The target is a bacterial TIGR02450 family Trp-rich protein, or possibly one domain of it.

Target sequence: MRQRPRSRITPPRPPRPPNRFSRLKLPGSKWTALQPQNQEKHFVVHDWVETQSEELEIEAIQSHRFYKIHWKALKNADKWQMGWH

Starting nanobody, numbered sequentially along the chain: QVQLVESGGGLVQAGGSLRLSCAASRRLSDFRSMAWFRQAPGKEREFVAKIIIRFGITTYGDSVKGRFTISRDNAEYLVYLQMDSLKPEDTAVYYCAAMSPRSTYADIYQYDYWGQGTQVTVSS

Backbone model:
Amino acid sequence: MRQRPRSRITPPRPPRPPNRFSRLKLPGSKWTALQPQNQEKHFVVHDWVETQSEELEIEAIQSHRFYKIHWKALKNADKWQMGWH
Amino acid sequence: QVQLVESGGGLVQAGGSLRLSCAASRRLSDFRSMAWFRQAPGKEREFVAKIIIRFGITTYGDSVKGRFTISRDNAEYLVYLQMDSLKPEDTAVYYCAAMSPRSTYADIYQYDYWGQGTQVTVSS
């Protein structure tokens, strides 16, 4: 005989929904790092690293430093927010 | 060969305005970004304003935000810095700079091209 356990005291918090955006609109988009490293909070997506790449070239505006990231990294709403906040 | 030439510097009273121009020897769309920096004697070079050419996105250093405006004229290969509400602290040599899209990742922290600078002096 099977029974489903019911011993959970509280349900876990629902996860934050991922950021939604169009890949075609990523170039020129503004982003805020919610867990900034090196005090780098505000970013602009410049372009895809190359044709058919899944990596983006982004710029930290204040330091003028460029990074490569996978485009799916921007879906993580715990780390990234659309716009400059 | 890229050349950037600043003009429009001079002496102005505090509270006044001045417009700097930067003439580029190539069309602005050949650059990733163009920017203004400044350096007062004995101080480190300070970021003033930047325009990301492809998107027209502008950013400013905290000390000039709300008083300075960067803009451009693509047809004339010009970038401007409109400086309003000038203070004696704005006294410096102002440099136009441009960043090439062909910089490597290791080198993309640097502006590749620089003008000679133009002096701005704000009297109290």

Every structure described here, and every gain, loss or tie in binding, was computed rather than measured.

The first variant changed the binder's S to T at position 33, in CDR1, and S to P at position 103, in CDR3. Neither serine had a steady contact with the target. This binder was predicted to bind more strongly than the starting design and, with both edits, became the reference, the best design so far. P103 grazed the target's E57, while binder K50 and Y109 gained packing against target I61 and H64, respectively. Proline may have steadied CDR3, although T33, still without a contact, could also have contributed.

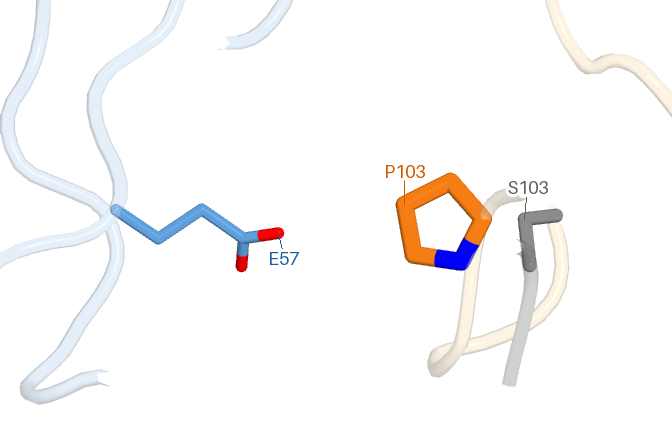
S to P at position 103 beside target E57, with the old side chain gray, the new one orange and the target blue. Throughout, dashed lines are the polar contacts of just the one model drawn; only those that persist from model to model count as bonds in the text.

Next came F to S at position 55, in CDR2, and Y to S at position 105, in CDR3. F55 had rested on target P27, G28 and H46, and Y105 on target K68. The predicted effect on binding was a large reduction. No reliable pose emerged, probably because serine could not replace the broad packing surface of an aromatic ring.

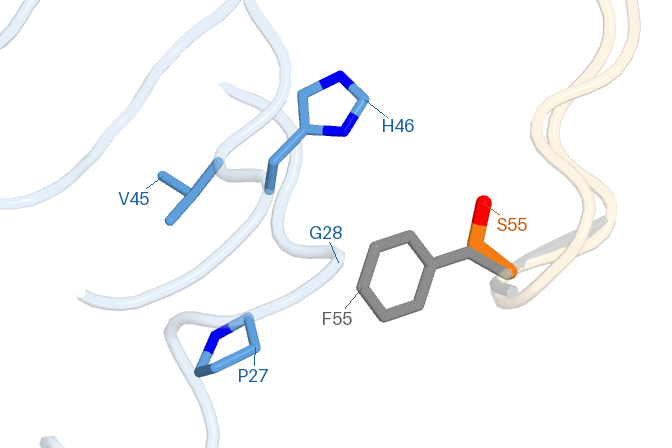
F to S at position 55, overlaid on the earlier pose, with target P27, G28, V45 and H46.

Another variant paired R to D at position 32, in CDR1, with I to V at position 52, in CDR2. R32 had formed a salt bridge with target E57 and packed against H46 and F66; I52 had touched target V44 and H46. Computed affinity fell steeply, and the binder could not be placed with confidence. Aspartate near E57 would exchange attraction for repulsion, while the shorter valine might leave a gap.

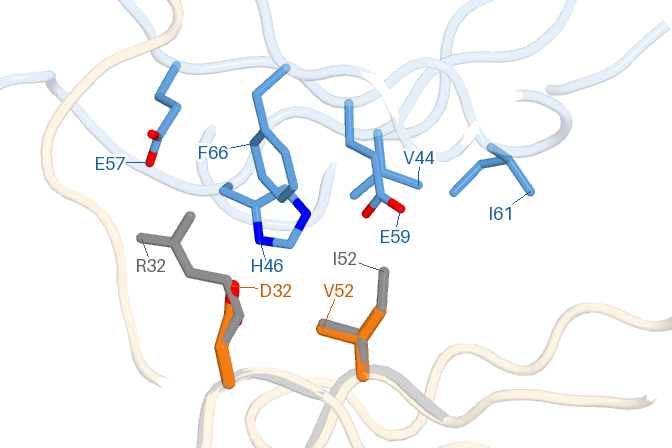
R to D at position 32 and I to V at position 52, overlaid on the earlier pose, with target V44, H46, E57, E59, I61 and F66.

R to K at position 54, in CDR2, was combined with Y to R at position 105. R54 had made a salt bridge with target D47, and Y105 had lain against target K68. The predictions suggested weaker binding than the reference. K54 kept the bridge, but R105 found no steady partner. Binder Y109 shifted from target H64 to E57, and R32 gained a hydrogen bond to H46. A positive charge replacing a ring beside K68 was the likelier problem.

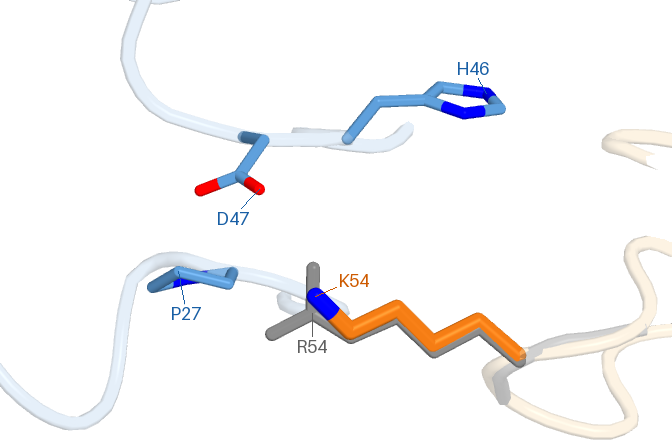
R to K at position 54, with target P27, H46 and D47.

R to V at position 32 was then tried with I to Q at position 57, in CDR2. Besides the bridge from R32 to target E57, this involved the packing of I57 on target K30, V44 and W84. This binder was expected to bind far more weakly, and its pose was uncertain. Valine could not form the bridge, and glutamine would bring a polar amide to a largely nonpolar patch; either might have been responsible.

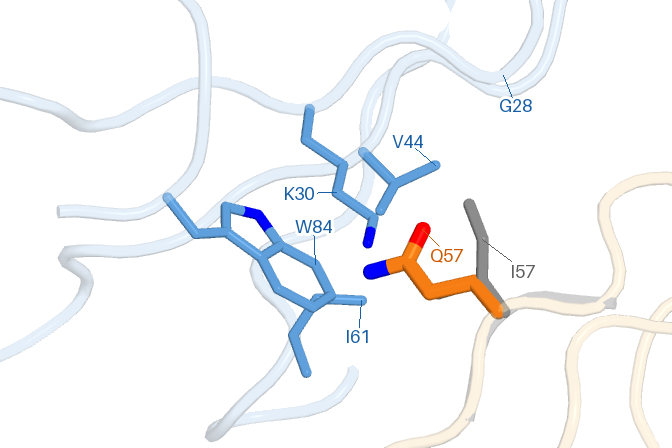
I to Q at position 57, overlaid on the earlier pose, with target G28, K30, V44, I61 and W84.

A single edit followed, T to N at position 104, a CDR3 residue with no steady target contact. Its modelled effect was an improvement, and this variant became the reference. N104 made no lasting contact either, but binder P103 now packed on target F66, Y105 on Y67 and I108 on R65, while Y109 left H64. Asparagine tolerates backbone conformations that the branched threonine disfavors, so it may have let the loop settle more closely against the target's strand.

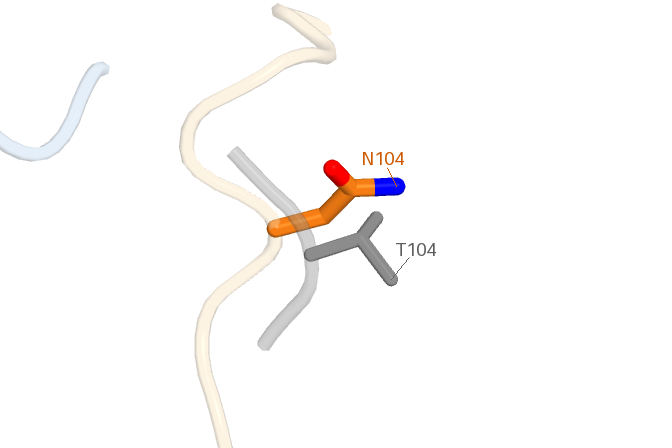
T to N at position 104, with no target residue near enough to be drawn.

The next variant changed T to A at position 59, at the end of CDR2, and Y to S at position 109, in CDR3. T59 had touched target I61 and W84, whereas Y109 now had no steady partner. Predicted affinity rose, and both edits passed into the new reference. A59 kept the W84 contact, S109 remained free, and the backbone of binder Y60 gained a hydrogen bond to target Q62. The smaller alanine perhaps allowed a closer approach, though its contribution could not be separated from that of S109.

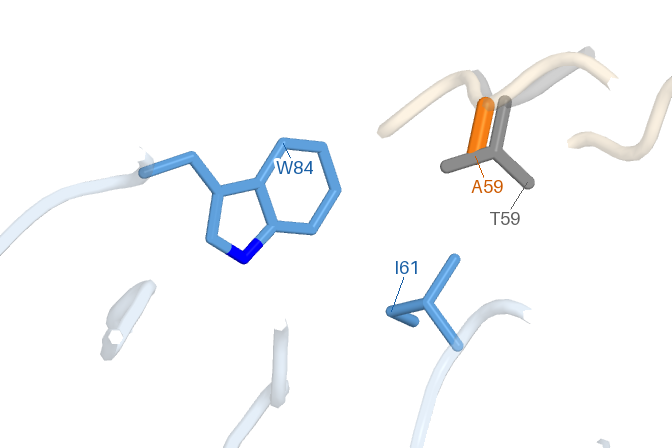
T to A at position 59, with target I61 and W84.

R to Q at position 32 came with Y to R at position 111, in CDR3. In this reference, R32 hydrogen-bonded to target H46 in addition to its packing and its E57 bridge, and Y111 both packed on and hydrogen-bonded to target H64. The calculations pointed to poorer binding. Q32 retained the packing but neither polar interaction, and R111 lost touch with the target. Binder M99 and P103 also lost their contacts, although A59 reached target I61. Both the missing charge pair and the missing ring plausibly mattered.

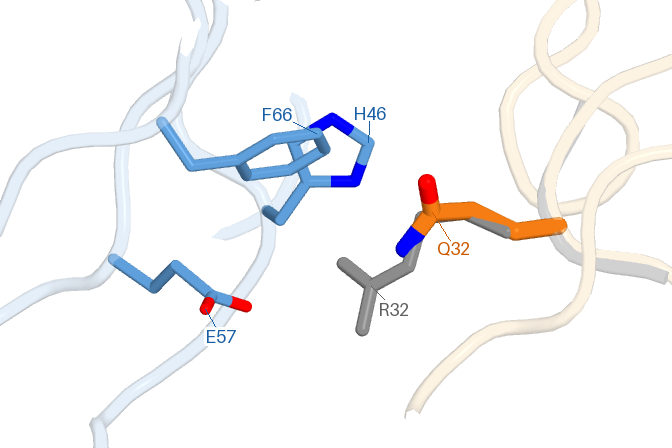
R to Q at position 32, with target H46, E57 and F66.

Then R to P at position 54 was joined by Y to L at position 111, altering the partners of target D47 and H64. This binder was predicted to bind much more weakly than the reference. Neither new residue held a contact, and packing also disappeared between binder R32 and target F66, K50 and H64, and P103 and E57. Proline removed the charge and may have distorted CDR2, while leucine apparently could not stand in for a flat ring.

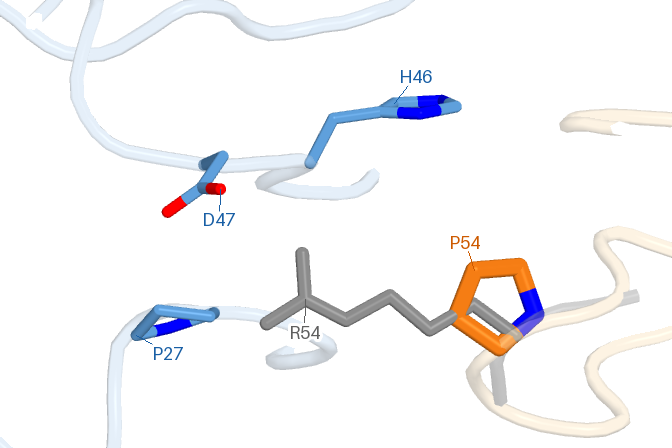
R to P at position 54, with target P27, H46 and D47.

Y to W at position 111 was tested alone, replacing the tyrosine that packed on and hydrogen-bonded to target H64. The computed effect was roughly neutral, so the reference kept Y111. Tryptophan preserved the packing without the hydrogen bond, suggesting that an aromatic face mattered more here than the hydroxyl.

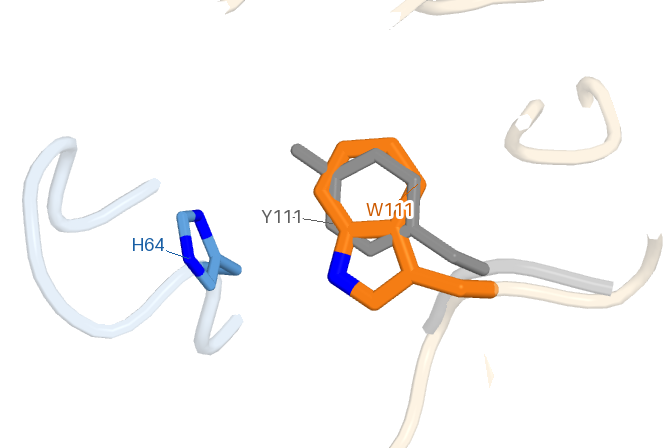
Y to W at position 111, with target H64.

Another variant restored serine with T to S at position 33 and added N to G at position 104. Neither old residue had a steady target contact. Modelled affinity declined. G104 brushed target E57, but binder P103 came away from E57 and F66, and R32 lost its hydrogen bond to H46. Glycine may have made CDR3 too flexible, though the serine could have played a part.

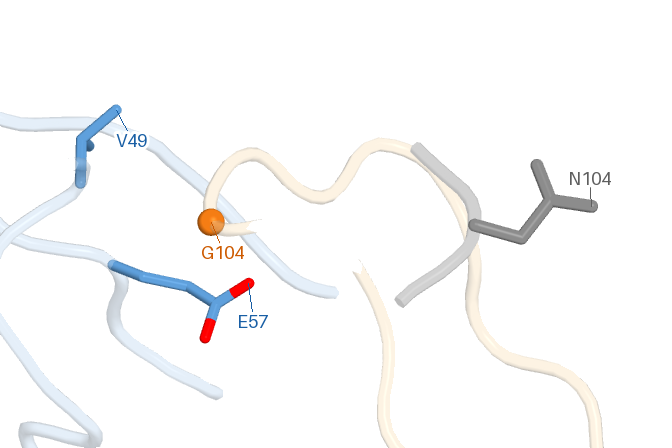
N to G at position 104, with the old binder overlaid on the new pose, and target V49 and E57.

F to W at position 55 was paired with Y to H at position 105. F55 had covered target P27, G28 and H46; Y105 by now hydrogen-bonded to target E57 and packed along F66, Y67 and K68. Weaker binding was expected for this pair. W55 kept its packing and added a hydrogen bond to the H46 backbone, whereas H105 held only E57. Binder P103 again lost its contacts, and R32 its hydrogen bond. The smaller ring at 105 probably covered too little of the strand.

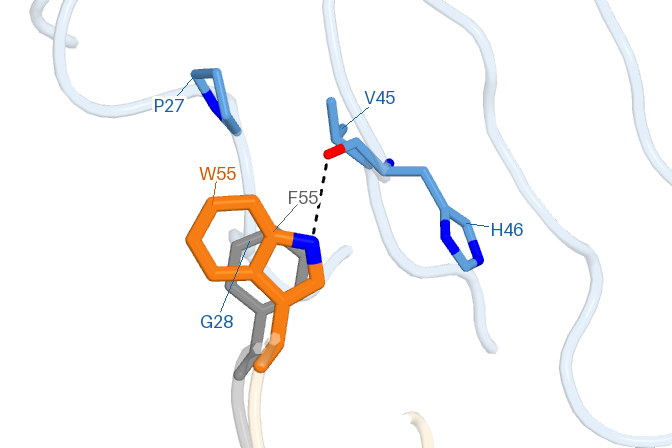
F to W at position 55, with target P27, G28, V45 and H46.

I to W at position 57 accompanied Y to F at position 105. I57 had sat against target G28, K30, V44 and W84, and Y105 had offered its hydroxyl to target E57. This binder was predicted to bind less strongly than the reference. W57 hydrogen-bonded to the G28 backbone but lost W84, and binder D107 gained packing on target R65. F105 kept the ring contacts without the hydrogen bond. Either the absent hydroxyl or a poor fit of the bulky tryptophan could have explained the decline.

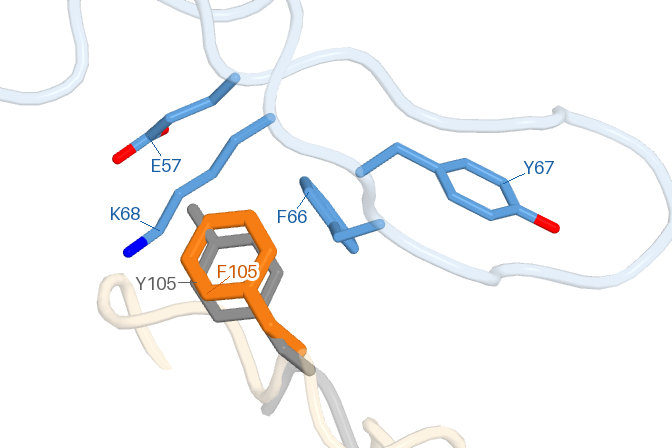
Y to F at position 105, with target E57, F66, Y67 and K68.

F to S at position 55 returned, this time with A to I at position 59. The old residues had touched the target's P27, G28 and H46 patch and its W84, respectively. The modelled effect was a large reduction, with no dependable pose. Losing the ring was again a likely cause, and isoleucine may have crowded a site where alanine had fitted.

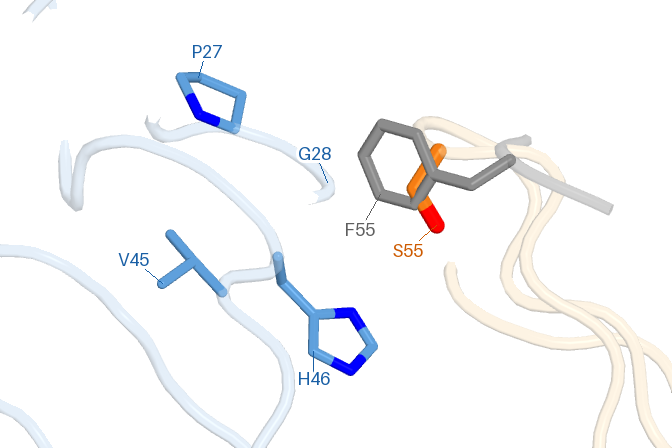
F to S at position 55, with target P27, G28, V45 and H46.

F to E at position 55, again replacing the ring on target P27, G28 and H46, was combined with Q to N at position 110, in CDR3. Q110 had packed against target H64 and F66. Predicted affinity dropped sharply, and no trustworthy complex was obtained. Glutamate would put a negative charge on a packing surface near target D47, while asparagine would have less reach than glutamine.

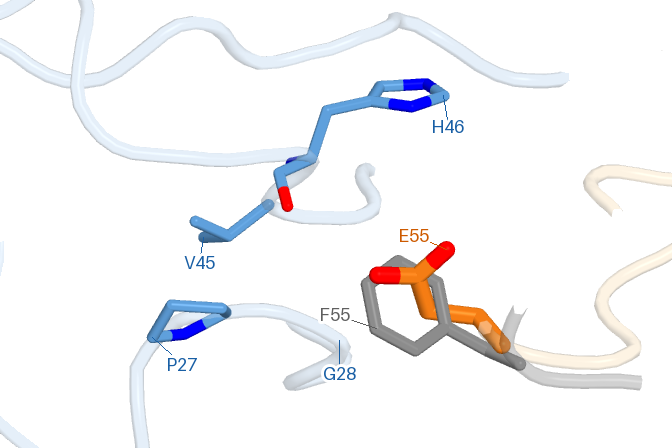
F to E at position 55, with target P27, G28, V45 and H46.

R to K at position 54 was revisited alongside Q to P at position 110, changing the residues that met target D47 and target H64 and F66. The calculations suggested about the same binding, and the reference stayed. K54 preserved the salt bridge, P110 touched only H64, and binder R32 lost its hydrogen bond to H46. Either positive side chain therefore seemed adequate at 54, which also implicated R105 in the earlier decline with K54.

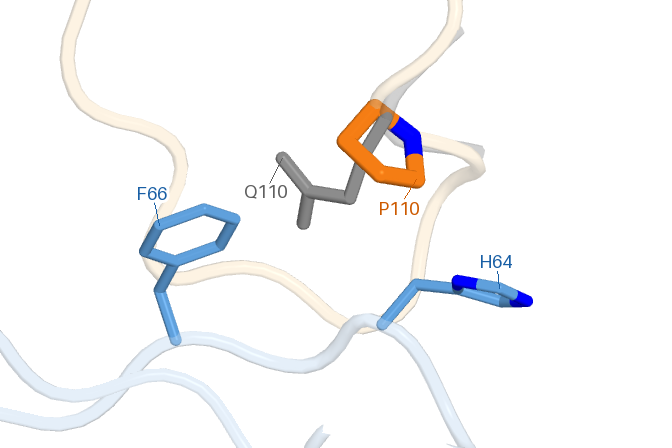
Q to P at position 110, with target H64 and F66.

The best design overall carried S to T at position 33, T to A at position 59, S to P at position 103, T to N at position 104 and Y to S at position 109. It was predicted to bind far better than the start, with a confidently modelled interface.

Final sequence: QVQLVESGGGLVQAGGSLRLSCAASRRLSDFRTMAWFRQAPGKEREFVAKIIIRFGITAYGDSVKGRFTISRDNAEYLVYLQMDSLKPEDTAVYYCAAMSPRPNYADISQYDYWGQGTQVTVSS

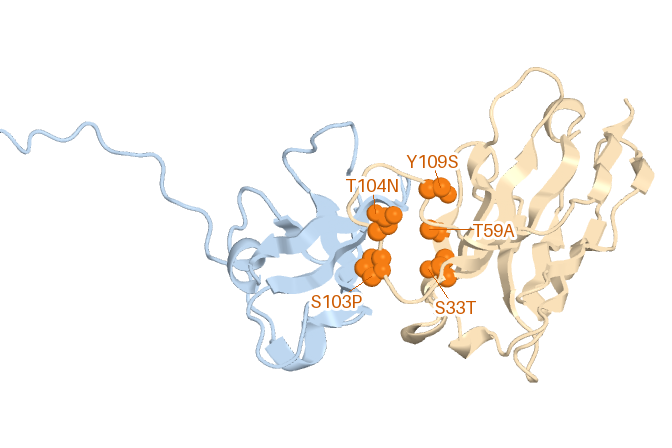
The whole final complex, with the target pale blue, the binder pale orange and the side chains that differ from the start as orange spheres.

Taken together, the predictions favored a binder that met the target's acidic residues with positive charges: R32 for E57, R or K at 54 for D47, and K50, which was never varied, for E59. They favored aromatic rings between those charges, with F55 on target P27, G28 and H46, Y105 along target F66 to K68 with its hydroxyl on E57, and Y or W at 111 against target H64. The binder's I52 and I57 supplied nonpolar cover around target V44, and a small residue at 59 appeared to suit the site beside target W84.

The predicted gains came from variants that left the main anchors intact and adjusted their surroundings, including P103 and N104 in CDR3. The choices to avoid were small or acidic residues at 55, loss of the positive charge at 32 or 54, replacement of Y105, nonaromatic residues at 111 and possibly glycine at 104. Because these were all tested in pairs, each warning remained an inference about the individual position.